Researcher: A phenylalanine on a strand of the target, a NUDIX hydrolase from Halobacteria, lies where two helices of a 63-residue minibinder meet its surface.

The target sequence is: MTETPLRATVSLRGIIFGPEGSVLVVERTSDGGWELPGGRLDAHEDCIDGLKREIREETGLDPVVSEPVHSLSWRNDSDNGRFAVYYRCHSTDRTVSLSDEHTDCEWVTTQTARDRLSEPQETGVDRAAEQTASSLEATRSVAPE

The starting binder is: YSELEFKIDENMSSDELIKAMNQLIDIALKSGKATEEYIKLFNELLAKFIKLNEEDEEDFDIQ

Here is the predicted structure of the unmutated complex.
């Protein structure tokens, strides 16, 4: 067996929907870019507990983490692997307490989230929005089939 | 129901784990439902992927 594993830094992020269906985005202190809450995971953490911890540290929220909606792998310019997973989340609380890692936050429509974010986060938001509609009304794309 | 063609075991390669995780997402998107079982299985695959990455780092012997 020639093992050529993708050695990858894993990032988990939450597409967090608030009570009215808006999505939380946060602005990084380091460069002013907008992103979804979350981050890199240590290999020693449970995935979901780690994502919840990151979100609580960054935003003060404790959302329900539901299903993954998007994942992708790639290698960066230094040939280091990256693997990202985006989870659909729901929070009943909209009150955010940012850490020093972020300078601002906003609850926005999915359209505005796409305008602020870059790939692959945009695709994650699109997919999460589609699945949220399906779970609420069961009239979305696939259940009747 | 899940139509997965793989099993979780410690012999899965990184490529097999990524393929499985991508398949699970595709299945959930097509069916419009993400059951608790699907979520648990995905998270187990992810945990194994992370563990394989950790095993490579242990071979580095960074001390």
């Amino acid at each position: 067996m020639t093992e050529t594993p993708l050695r990858a830094t894993v990032s988990l992020r939450g597409i967090i929907f608030g009570p009215e269906g808006s999505v939380l985005v946060v602005e990084r202190t380091s460069d002013g870019g907008w992103e979804l809450p979350g981050g890199r995971l240590d290999a020693h953490e449970d995935c979901i507990d780690g994502l919840k911890r990151e979100i609580r540290e960054e935003t003060g929220l404790d959302p329900v983490v539901s299903e993954p909606v998007h994942s992708l792998s790639w290698r960066n310019d230094s040939d280091n692997g990256r693997f990202a997973v985006y989870y659909r989340c729901h929070s009943t609380d909209r009150t955010v307490s940012l850490s020093d890692e972020h300078t601002d936050c906003e609850w926005v429509t999915t359209q505005t989230a796409r305008d602020r974010l870059s790939e692959p986060q945009e695709t994650g938001v699109d997919r999460a929005a589609e699945q949220t509609a399906s779970s609420l009304e069961a009239t979305r794309s696939v259940a009747p089939e | 129901y899940s139509e997965l063609e793989f099993k979780i075991d410690e012999n899965m390669s990184s490529d097999e784990l990524i393929k499985a995780m991508n398949q699970l997402i595709d299945i959930a998107l097509k069916s419009g439902k993400a059951t608790e079982e699907y979520i648990k299985l995905f998270n187990e695959l992810l945990a194994k992927f992370i563990k394989l990455n950790e095993e490579d780092e242990e071979d580095f012997d960074i001390q």

Modeller: That is target F83, contacted by I18 and M21 from the binder's second helix and L46 and F49 from its third. Every structure and outcome here is computed, and none is measured. Each step is compared with the baseline, the best design so far.

Researcher: Does the replacement D56M, in the third helix, hurt binding?

Modeller: No, predicted binding is essentially unchanged. Aspartate and methionine both rest against target R7, so the charge seems to add little in this design. The baseline stays.

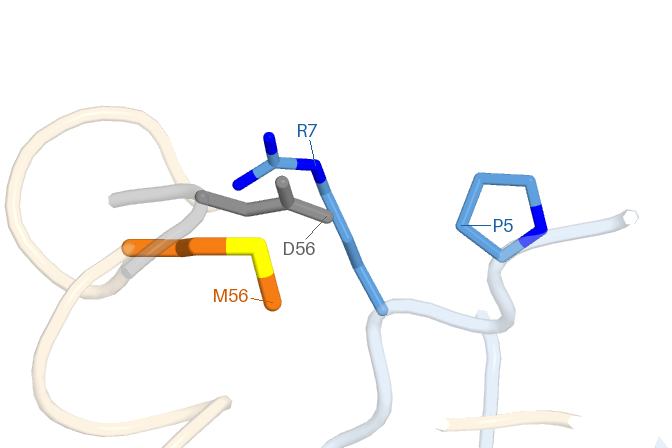
D56M beside target P5 and R7, with the old side chain gray, the new one orange and target residues blue. Each close-up shows one of several predicted models, with close polar atoms joined by dashes; only those that persist from model to model count as bonds in the text.

Researcher: Summarise the consequence of Y38M, I39F and N53H, all in the third helix.

Modeller: Reduced binding is predicted. Binder Y38 packs against target P68 and hydrogen-bonds to its backbone; methionine does neither. F39 extends isoleucine's contact with target E67 to S66 and P68. H53 keeps the bond to target A8's backbone but stops packing against R7 and A8. The losses may outweigh the gain, though no replacement is isolated.

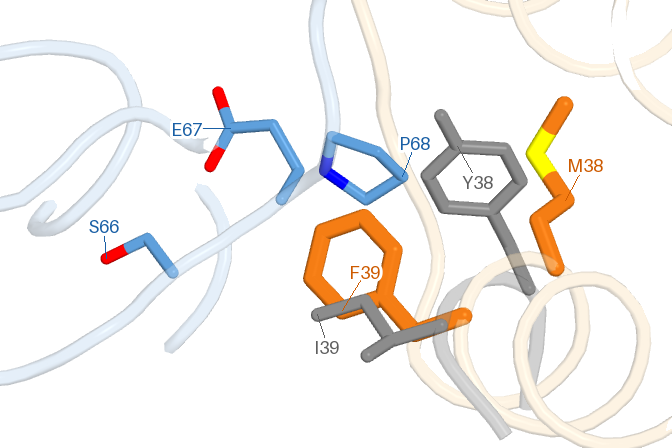
I39F and Y38M with target S66, E67 and P68.

Researcher: Does binding get worse or better with E54D?

Modeller: Most likely neither, by prediction. Binder E54 leans on A43 and hydrogen-bonds to H44 in a target loop. The shorter aspartate hardly reaches either, suggesting these contacts are dispensable.

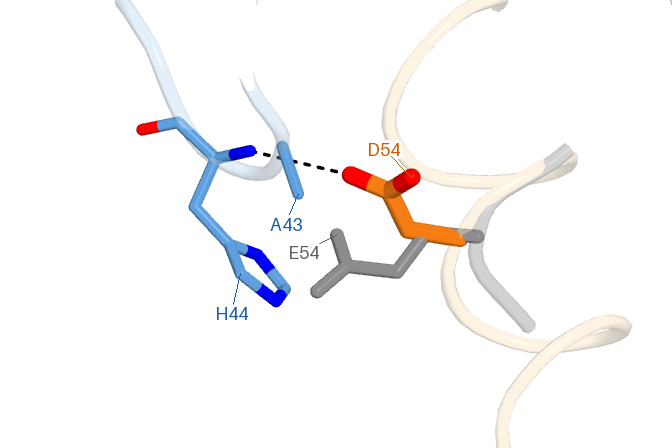
E54D with target A43 and H44.

Researcher: Is the variant with L29S, F42Y and N53M a stronger binder?

Modeller: No, it is modelled as equivalent. S29 gives up leucine's packing against target R127 and Q131, only grazing the latter. Y42 stays against target P68 and V85 and adds a hydrogen bond to S71. M53 lies along target R7 and A8 without asparagine's bond. The pose shifts, and binder I50 reaches target L41, so gains and losses may cancel.

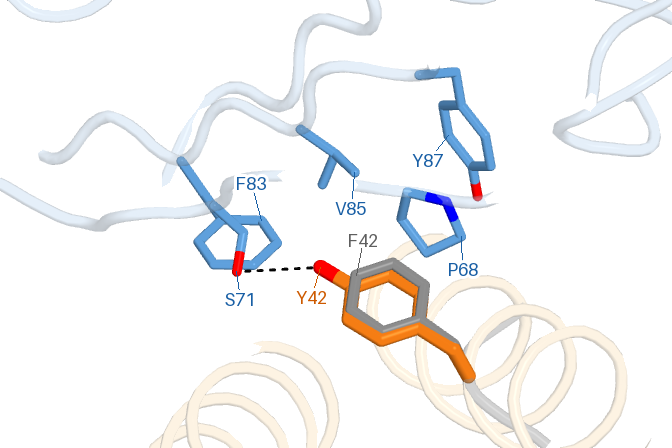
F42Y with target P68, S71, F83, V85 and Y87.

Researcher: Are N43R, L46E and F49V likely to make the binder stickier?

Modeller: No, it is predicted to be far less sticky. No reliable bound arrangement emerges, so only the old contacts offer clues. Binder N43 meets target I48 and hydrogen-bonds to Y87, L46 sits among target L12, C47, F83 and V85, and F49 covers target A8, V10 and F83. Burying a carboxylate in that hydrophobic patch is plausibly costly, but the bulky arginine and smaller valine may contribute.

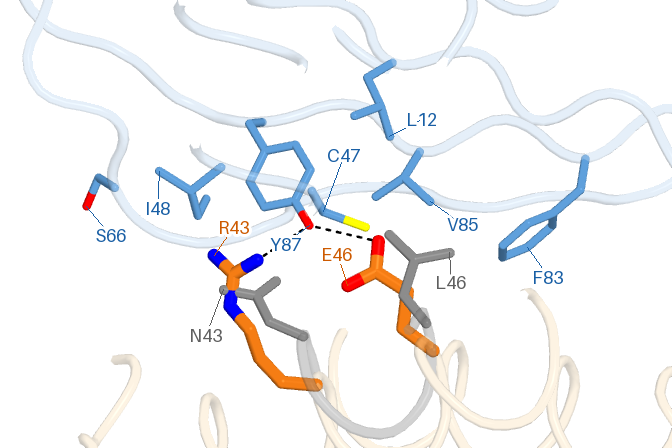
L46E and N43R with target L12, C47, I48, F83, V85 and Y87.

Researcher: Do Y38L, A47I and L52K hurt binding?

Modeller: No, computed binding is about the same. Binder L38 loses tyrosine's hold on target P68, I47 reaches target C47 where alanine has no lasting contact, and position 52 stays off the interface. The tyrosine appears replaceable in this combination.

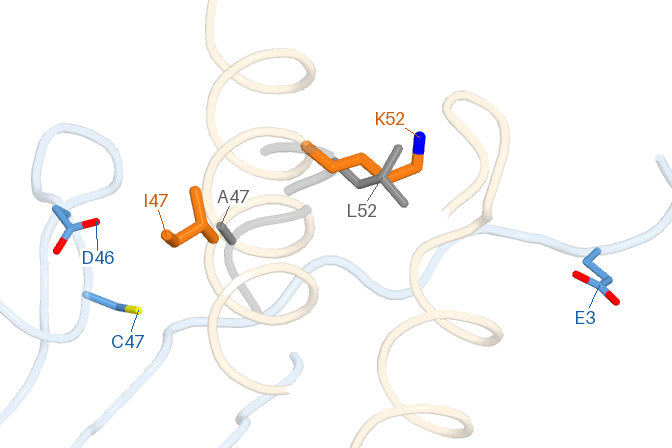
A47I and L52K with target E3, D46 and C47.

Researcher: What is the consequence of A28R, A34S, E36V and N53M?

Modeller: Enhanced binding is predicted, and all four enter the baseline. In the second helix, A28 only brushes target Q131; arginine packs against it, hydrogen-bonds to it and forms a salt bridge with target E67, despite the like charge of target R88 nearby. In the binder's loop, S34 turns packing against E67 into a hydrogen bond. Position 36 remains out of contact. M53 still lies along target R7 and A8, trading the A8 bond for a backbone bond to R7, and binder I50 gains target L41. Polar partners for E67 are a plausible cause, though the credit cannot be divided.

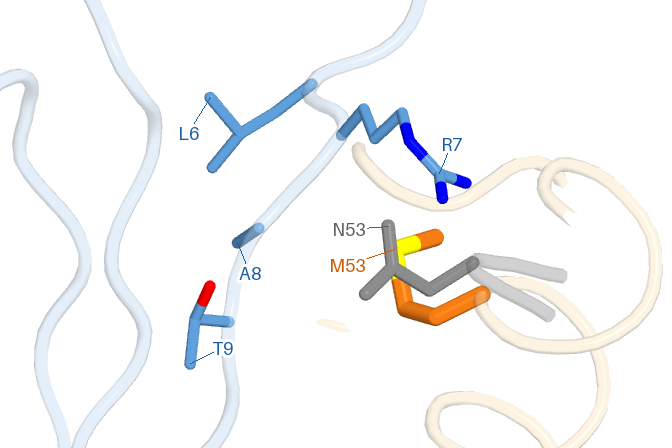
N53M with target L6, R7, A8 and T9.

Researcher: Is binding worse or better with Y1S?

Modeller: Much better, according to the prediction, and S1 joins the baseline. Neither tyrosine nor serine at the binder's N-terminus makes a lasting target contact, so the contacts do not explain this gain.

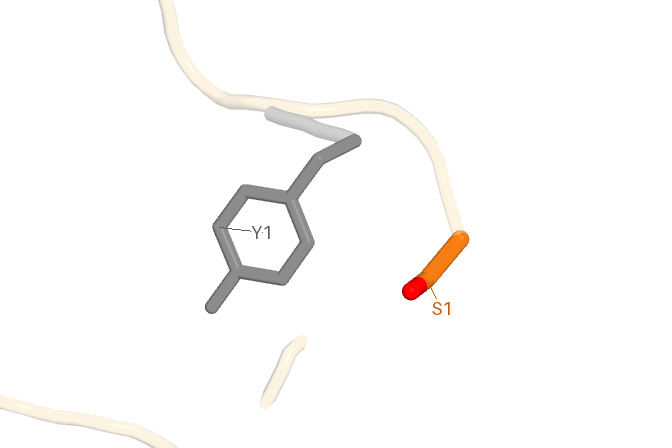
Y1S, with the old binder laid onto the new pose and no target residue near enough to draw.

Researcher: Do D15T, I25F and Y38D give a stronger binder than that baseline?

Modeller: No, a far weaker one is predicted. In the second helix, D15 meets target P5 and bonds to L6's backbone, whereas threonine only skims T4 and P5. F25 keeps isoleucine's contacts with target V69 and H70 but loses S71, and D38 lets go of target P68. Binder R28 also loses its salt bridge, N22 its bond to target S71, and I18 its contact with target S73. The larger ring may displace the helix, and D38 may be repelled by target E67.

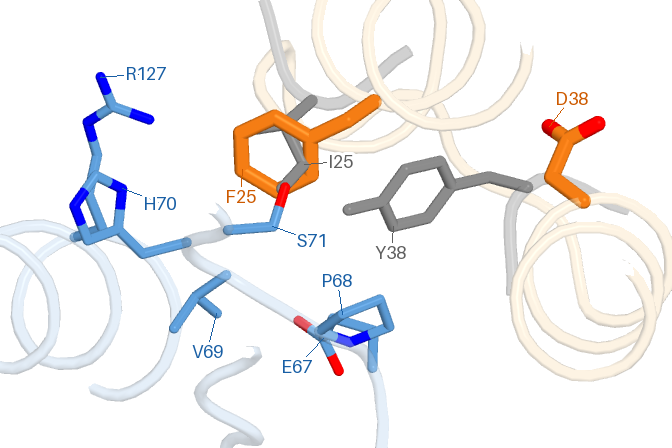
I25F and Y38D with target E67, P68, V69, H70 and S71.

Researcher: Would S14A, I25V and Y38Q make it stickier?

Modeller: No, expected binding is unchanged. A14 packs against target L6 in place of serine's bond to its backbone. V25 keeps target V69 and H70 but not S71, and Q38 loses target P68. Binder R28 gains contacts with target V69 and R127, which may compensate. Since valine also loses S71, that loss alone seems unlikely to explain the previous step.

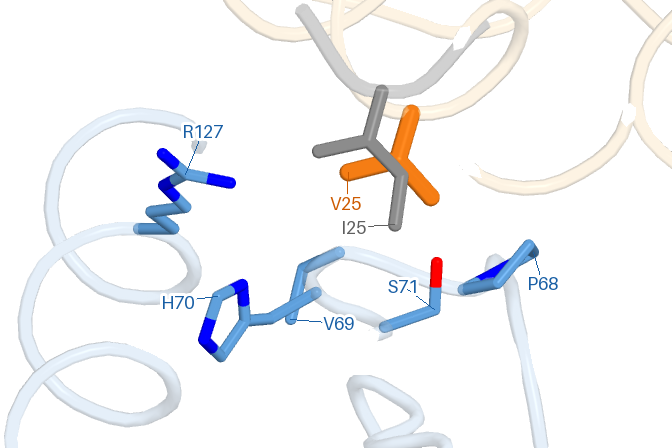
I25V with target P68, V69, H70, S71 and R127.

Researcher: Does I25H alone hurt binding?

Modeller: Yes, it hurts predicted binding. Histidine keeps target V69 and H70, reaches P68 and hydrogen-bonds to S71. However, binder N22 and S34 lose their bonds to target S71 and E67, and binder I18 leaves target S73. A polar ring seems to make its own bonds at its neighbours' expense, where a compact aliphatic side chain fits better.

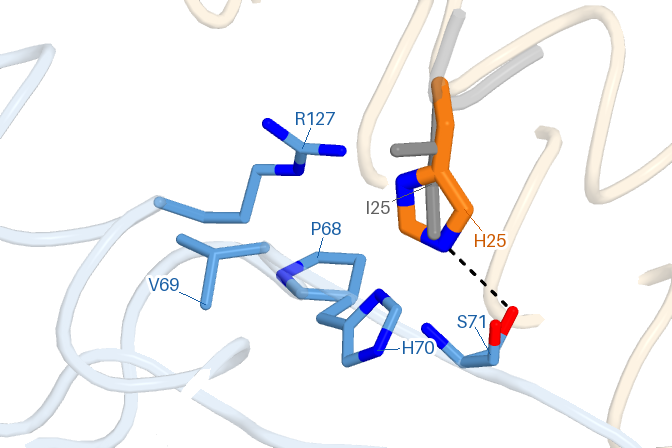
I25H with target P68, V69, H70 and S71.

Researcher: Summarise the effect of I50V, in the third helix.

Modeller: Predicted binding is unaltered. Valine preserves isoleucine's packing against target V10 and L41 and adds C47, while binder I18 loses target L6. This hydrophobic spot apparently accepts either branched side chain. The baseline keeps I50.

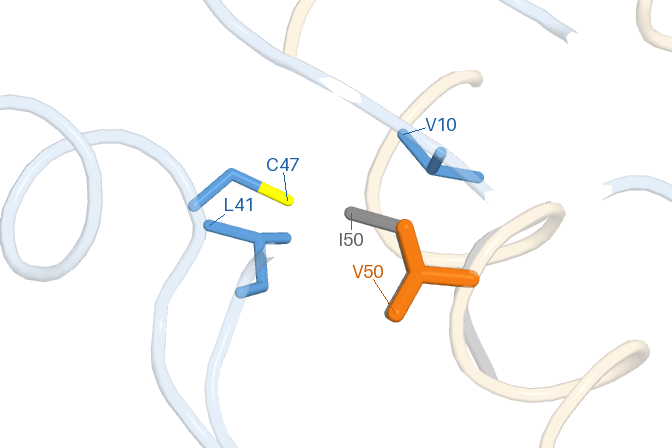
I50V with target V10, L41 and C47.

Researcher: Does binding get worse or better with D15Y, M21F and N43F?

Modeller: Far worse, the predictions say. Y15 loses aspartate's contacts with target P5 and L6. F21 spreads beyond methionine's partner, target F83, to P68, S71 and V85. F43 touches target C47 and I48 but cannot hydrogen-bond to Y87. Meanwhile, binder Y38 loses P68 and F42 loses V85, suggesting that F21 crowds its neighbours, although any of these replacements could be responsible.

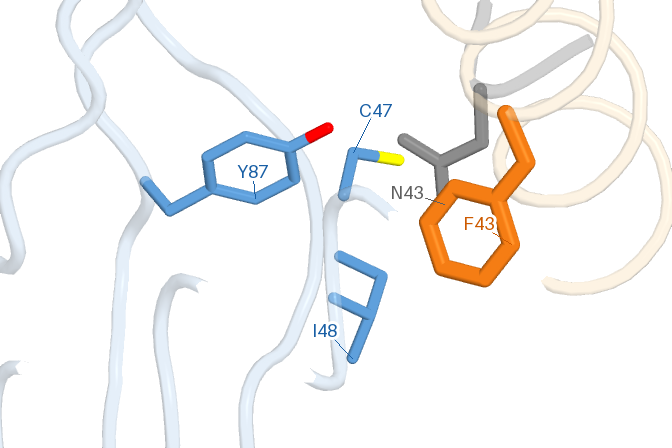
N43F with target C47, I48 and Y87.

Researcher: Is the variant with D9I, S13N and N22D stronger than the baseline?

Modeller: Yes, it is modelled as stronger, and all three are carried forward. Position 9, in the first helix, stays off the target. In the following loop, N13 reaches target P5, which serine does not. D22 gives up asparagine's bond to target S71 and scarcely meets it. Binder R28 gains packing against target Q131, while F49 loses target A8. The P5 contact may help, but the contacts explain this gain only partly.

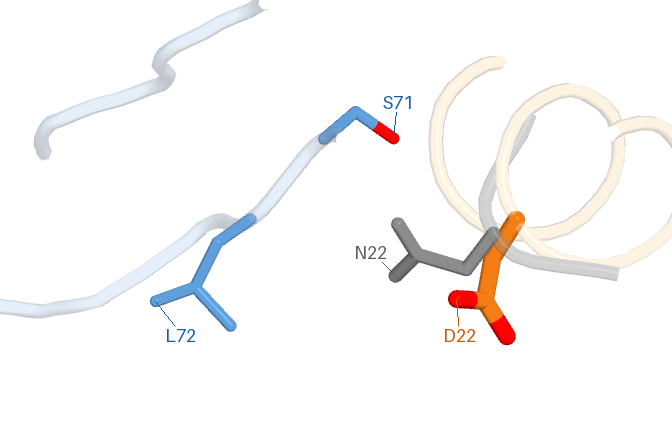
N22D with target S71 and L72.

Researcher: Is D56M likely to make this baseline stickier?

Modeller: No, it is predicted to be less sticky. Binder D56 now has a salt bridge with target R7, and methionine retains only the packing. The starting design lacks that bridge, which may be why the same replacement is neutral there. Binder S34 also loses its bond to target E67, and R28 its packing against target Q131.

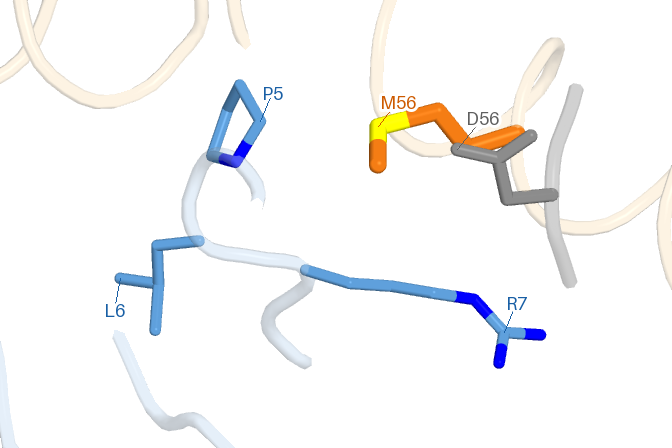
D56M with target P5, L6 and R7.

Researcher: Do I18V, S34D, F49Y and F60Y hurt binding?

Modeller: Yes, computed binding falls. The smaller V18 keeps target F83 but loses L6 and S73. D34 loses serine's bond to target E67, plausibly through repulsion between the acids. Y49 covers target V10 and F83 as phenylalanine does, and loop position 60 remains out of contact. Binder residues 13 to 15 also lose contacts with target P5 and L6, so the blame may be shared.

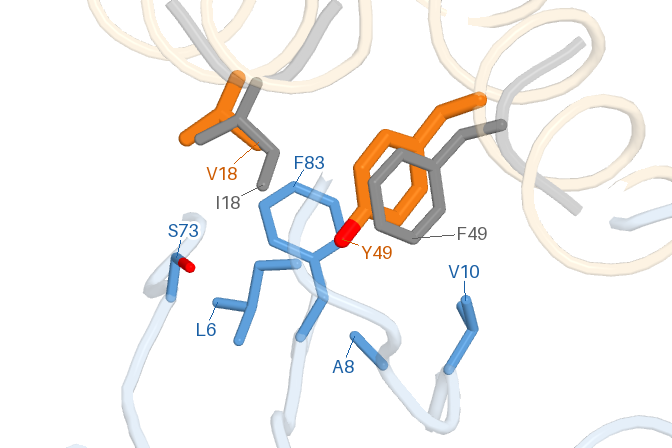
F49Y and I18V with target L6, A8, V10, S73 and F83.

Researcher: Summarise the consequence of Y38Q, M53Q, D56M and F60Y.

Modeller: Binding is expected to be about the same. Q38 loses target P68, Q53 exchanges packing against target R7 and A8 for a bond to A8's backbone, and M56 drops the R7 salt bridge. Binder residues 13 to 15 loosen again. In return, Y60 settles against R7, and binder I25 and R28 pack more widely along target E67 to V69, perhaps offsetting the losses. The baseline stays.

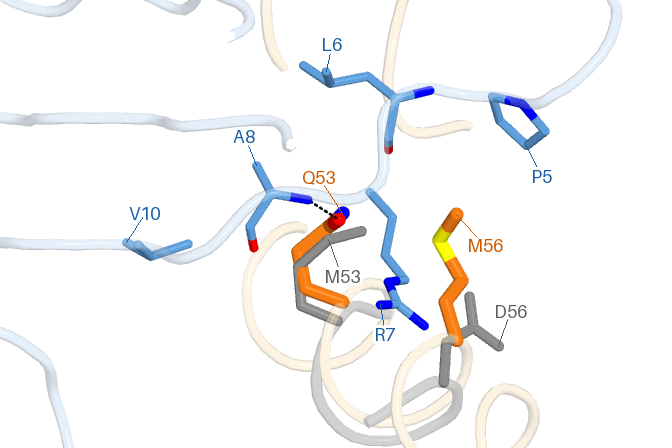
M53Q and D56M with target P5, L6, R7, A8 and V10.

Researcher: Is binding worse or better with S14F, L46I, M53L and D56E?

Modeller: Much worse, by prediction. F14 loses serine's bond to target L6's backbone and only grazes R7. I46 keeps target C47 and V85 but loses L12, F83 and Y87. L53 merely brushes target A8 and V10, giving up methionine's packing, while E56 preserves the R7 salt bridge. Isoleucine branches closer to the backbone than leucine and may fill this patch poorly, though its effect is not isolated.

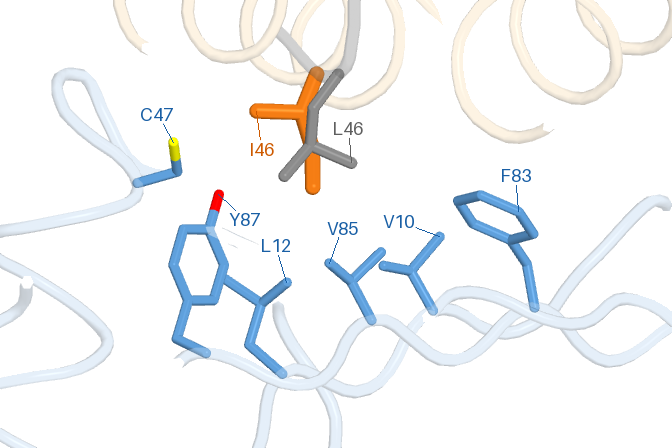
L46I with target V10, L12, C47, F83, V85 and Y87.

Researcher: Which design is best overall?

Modeller: The one carrying Y1S, D9I, S13N, N22D, A28R, A34S, E36V and N53M. It is predicted to bind far better than the start, with a confidently modelled interface.

Its sequence is: SSELEFKIIENMNSDELIKAMDQLIDIRLKSGKSTVEYIKLFNELLAKFIKLMEEDEEDFDIQ

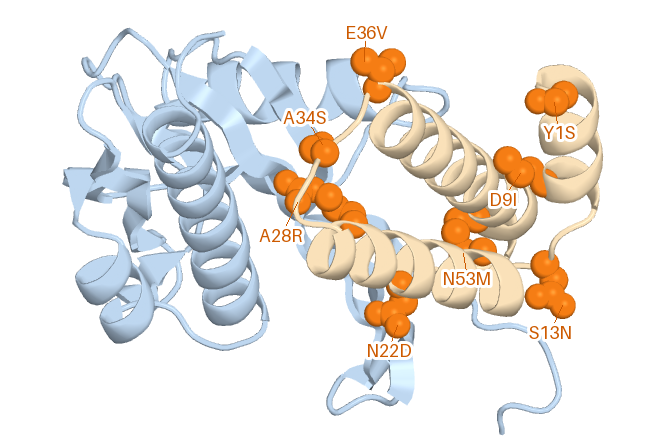
The whole final complex, with the target pale blue, the binder pale orange and side chains that differ from the start as orange spheres.

Researcher: What does this target want from a binder?

Modeller: The predictions favor a closely fitted hydrophobic centre: binder I18, M21, L46 and F49 around target F83, F42 against target P68 and V85, and isoleucine or valine at binder positions 25 and 50. Around it they favor complementary polar groups: binder R28 and S34 for target E67, D56 for target R7, N43 for target Y87, and small polar residues at 13 to 15 for target P5 and L6. Much of this is inferred from grouped replacements. Binder Y38 and E54 can give up their hydrogen bonds in some settings, and serine is favored over tyrosine at position 1 for no reason the contacts reveal.

The predictions argue against rings at binder position 25 and, less directly, against charge or altered branching at 46, acids at 34 and 38, and extra bulk at 14, 15, 21 and 43. They also caution against adding a contact that dislodges those around it.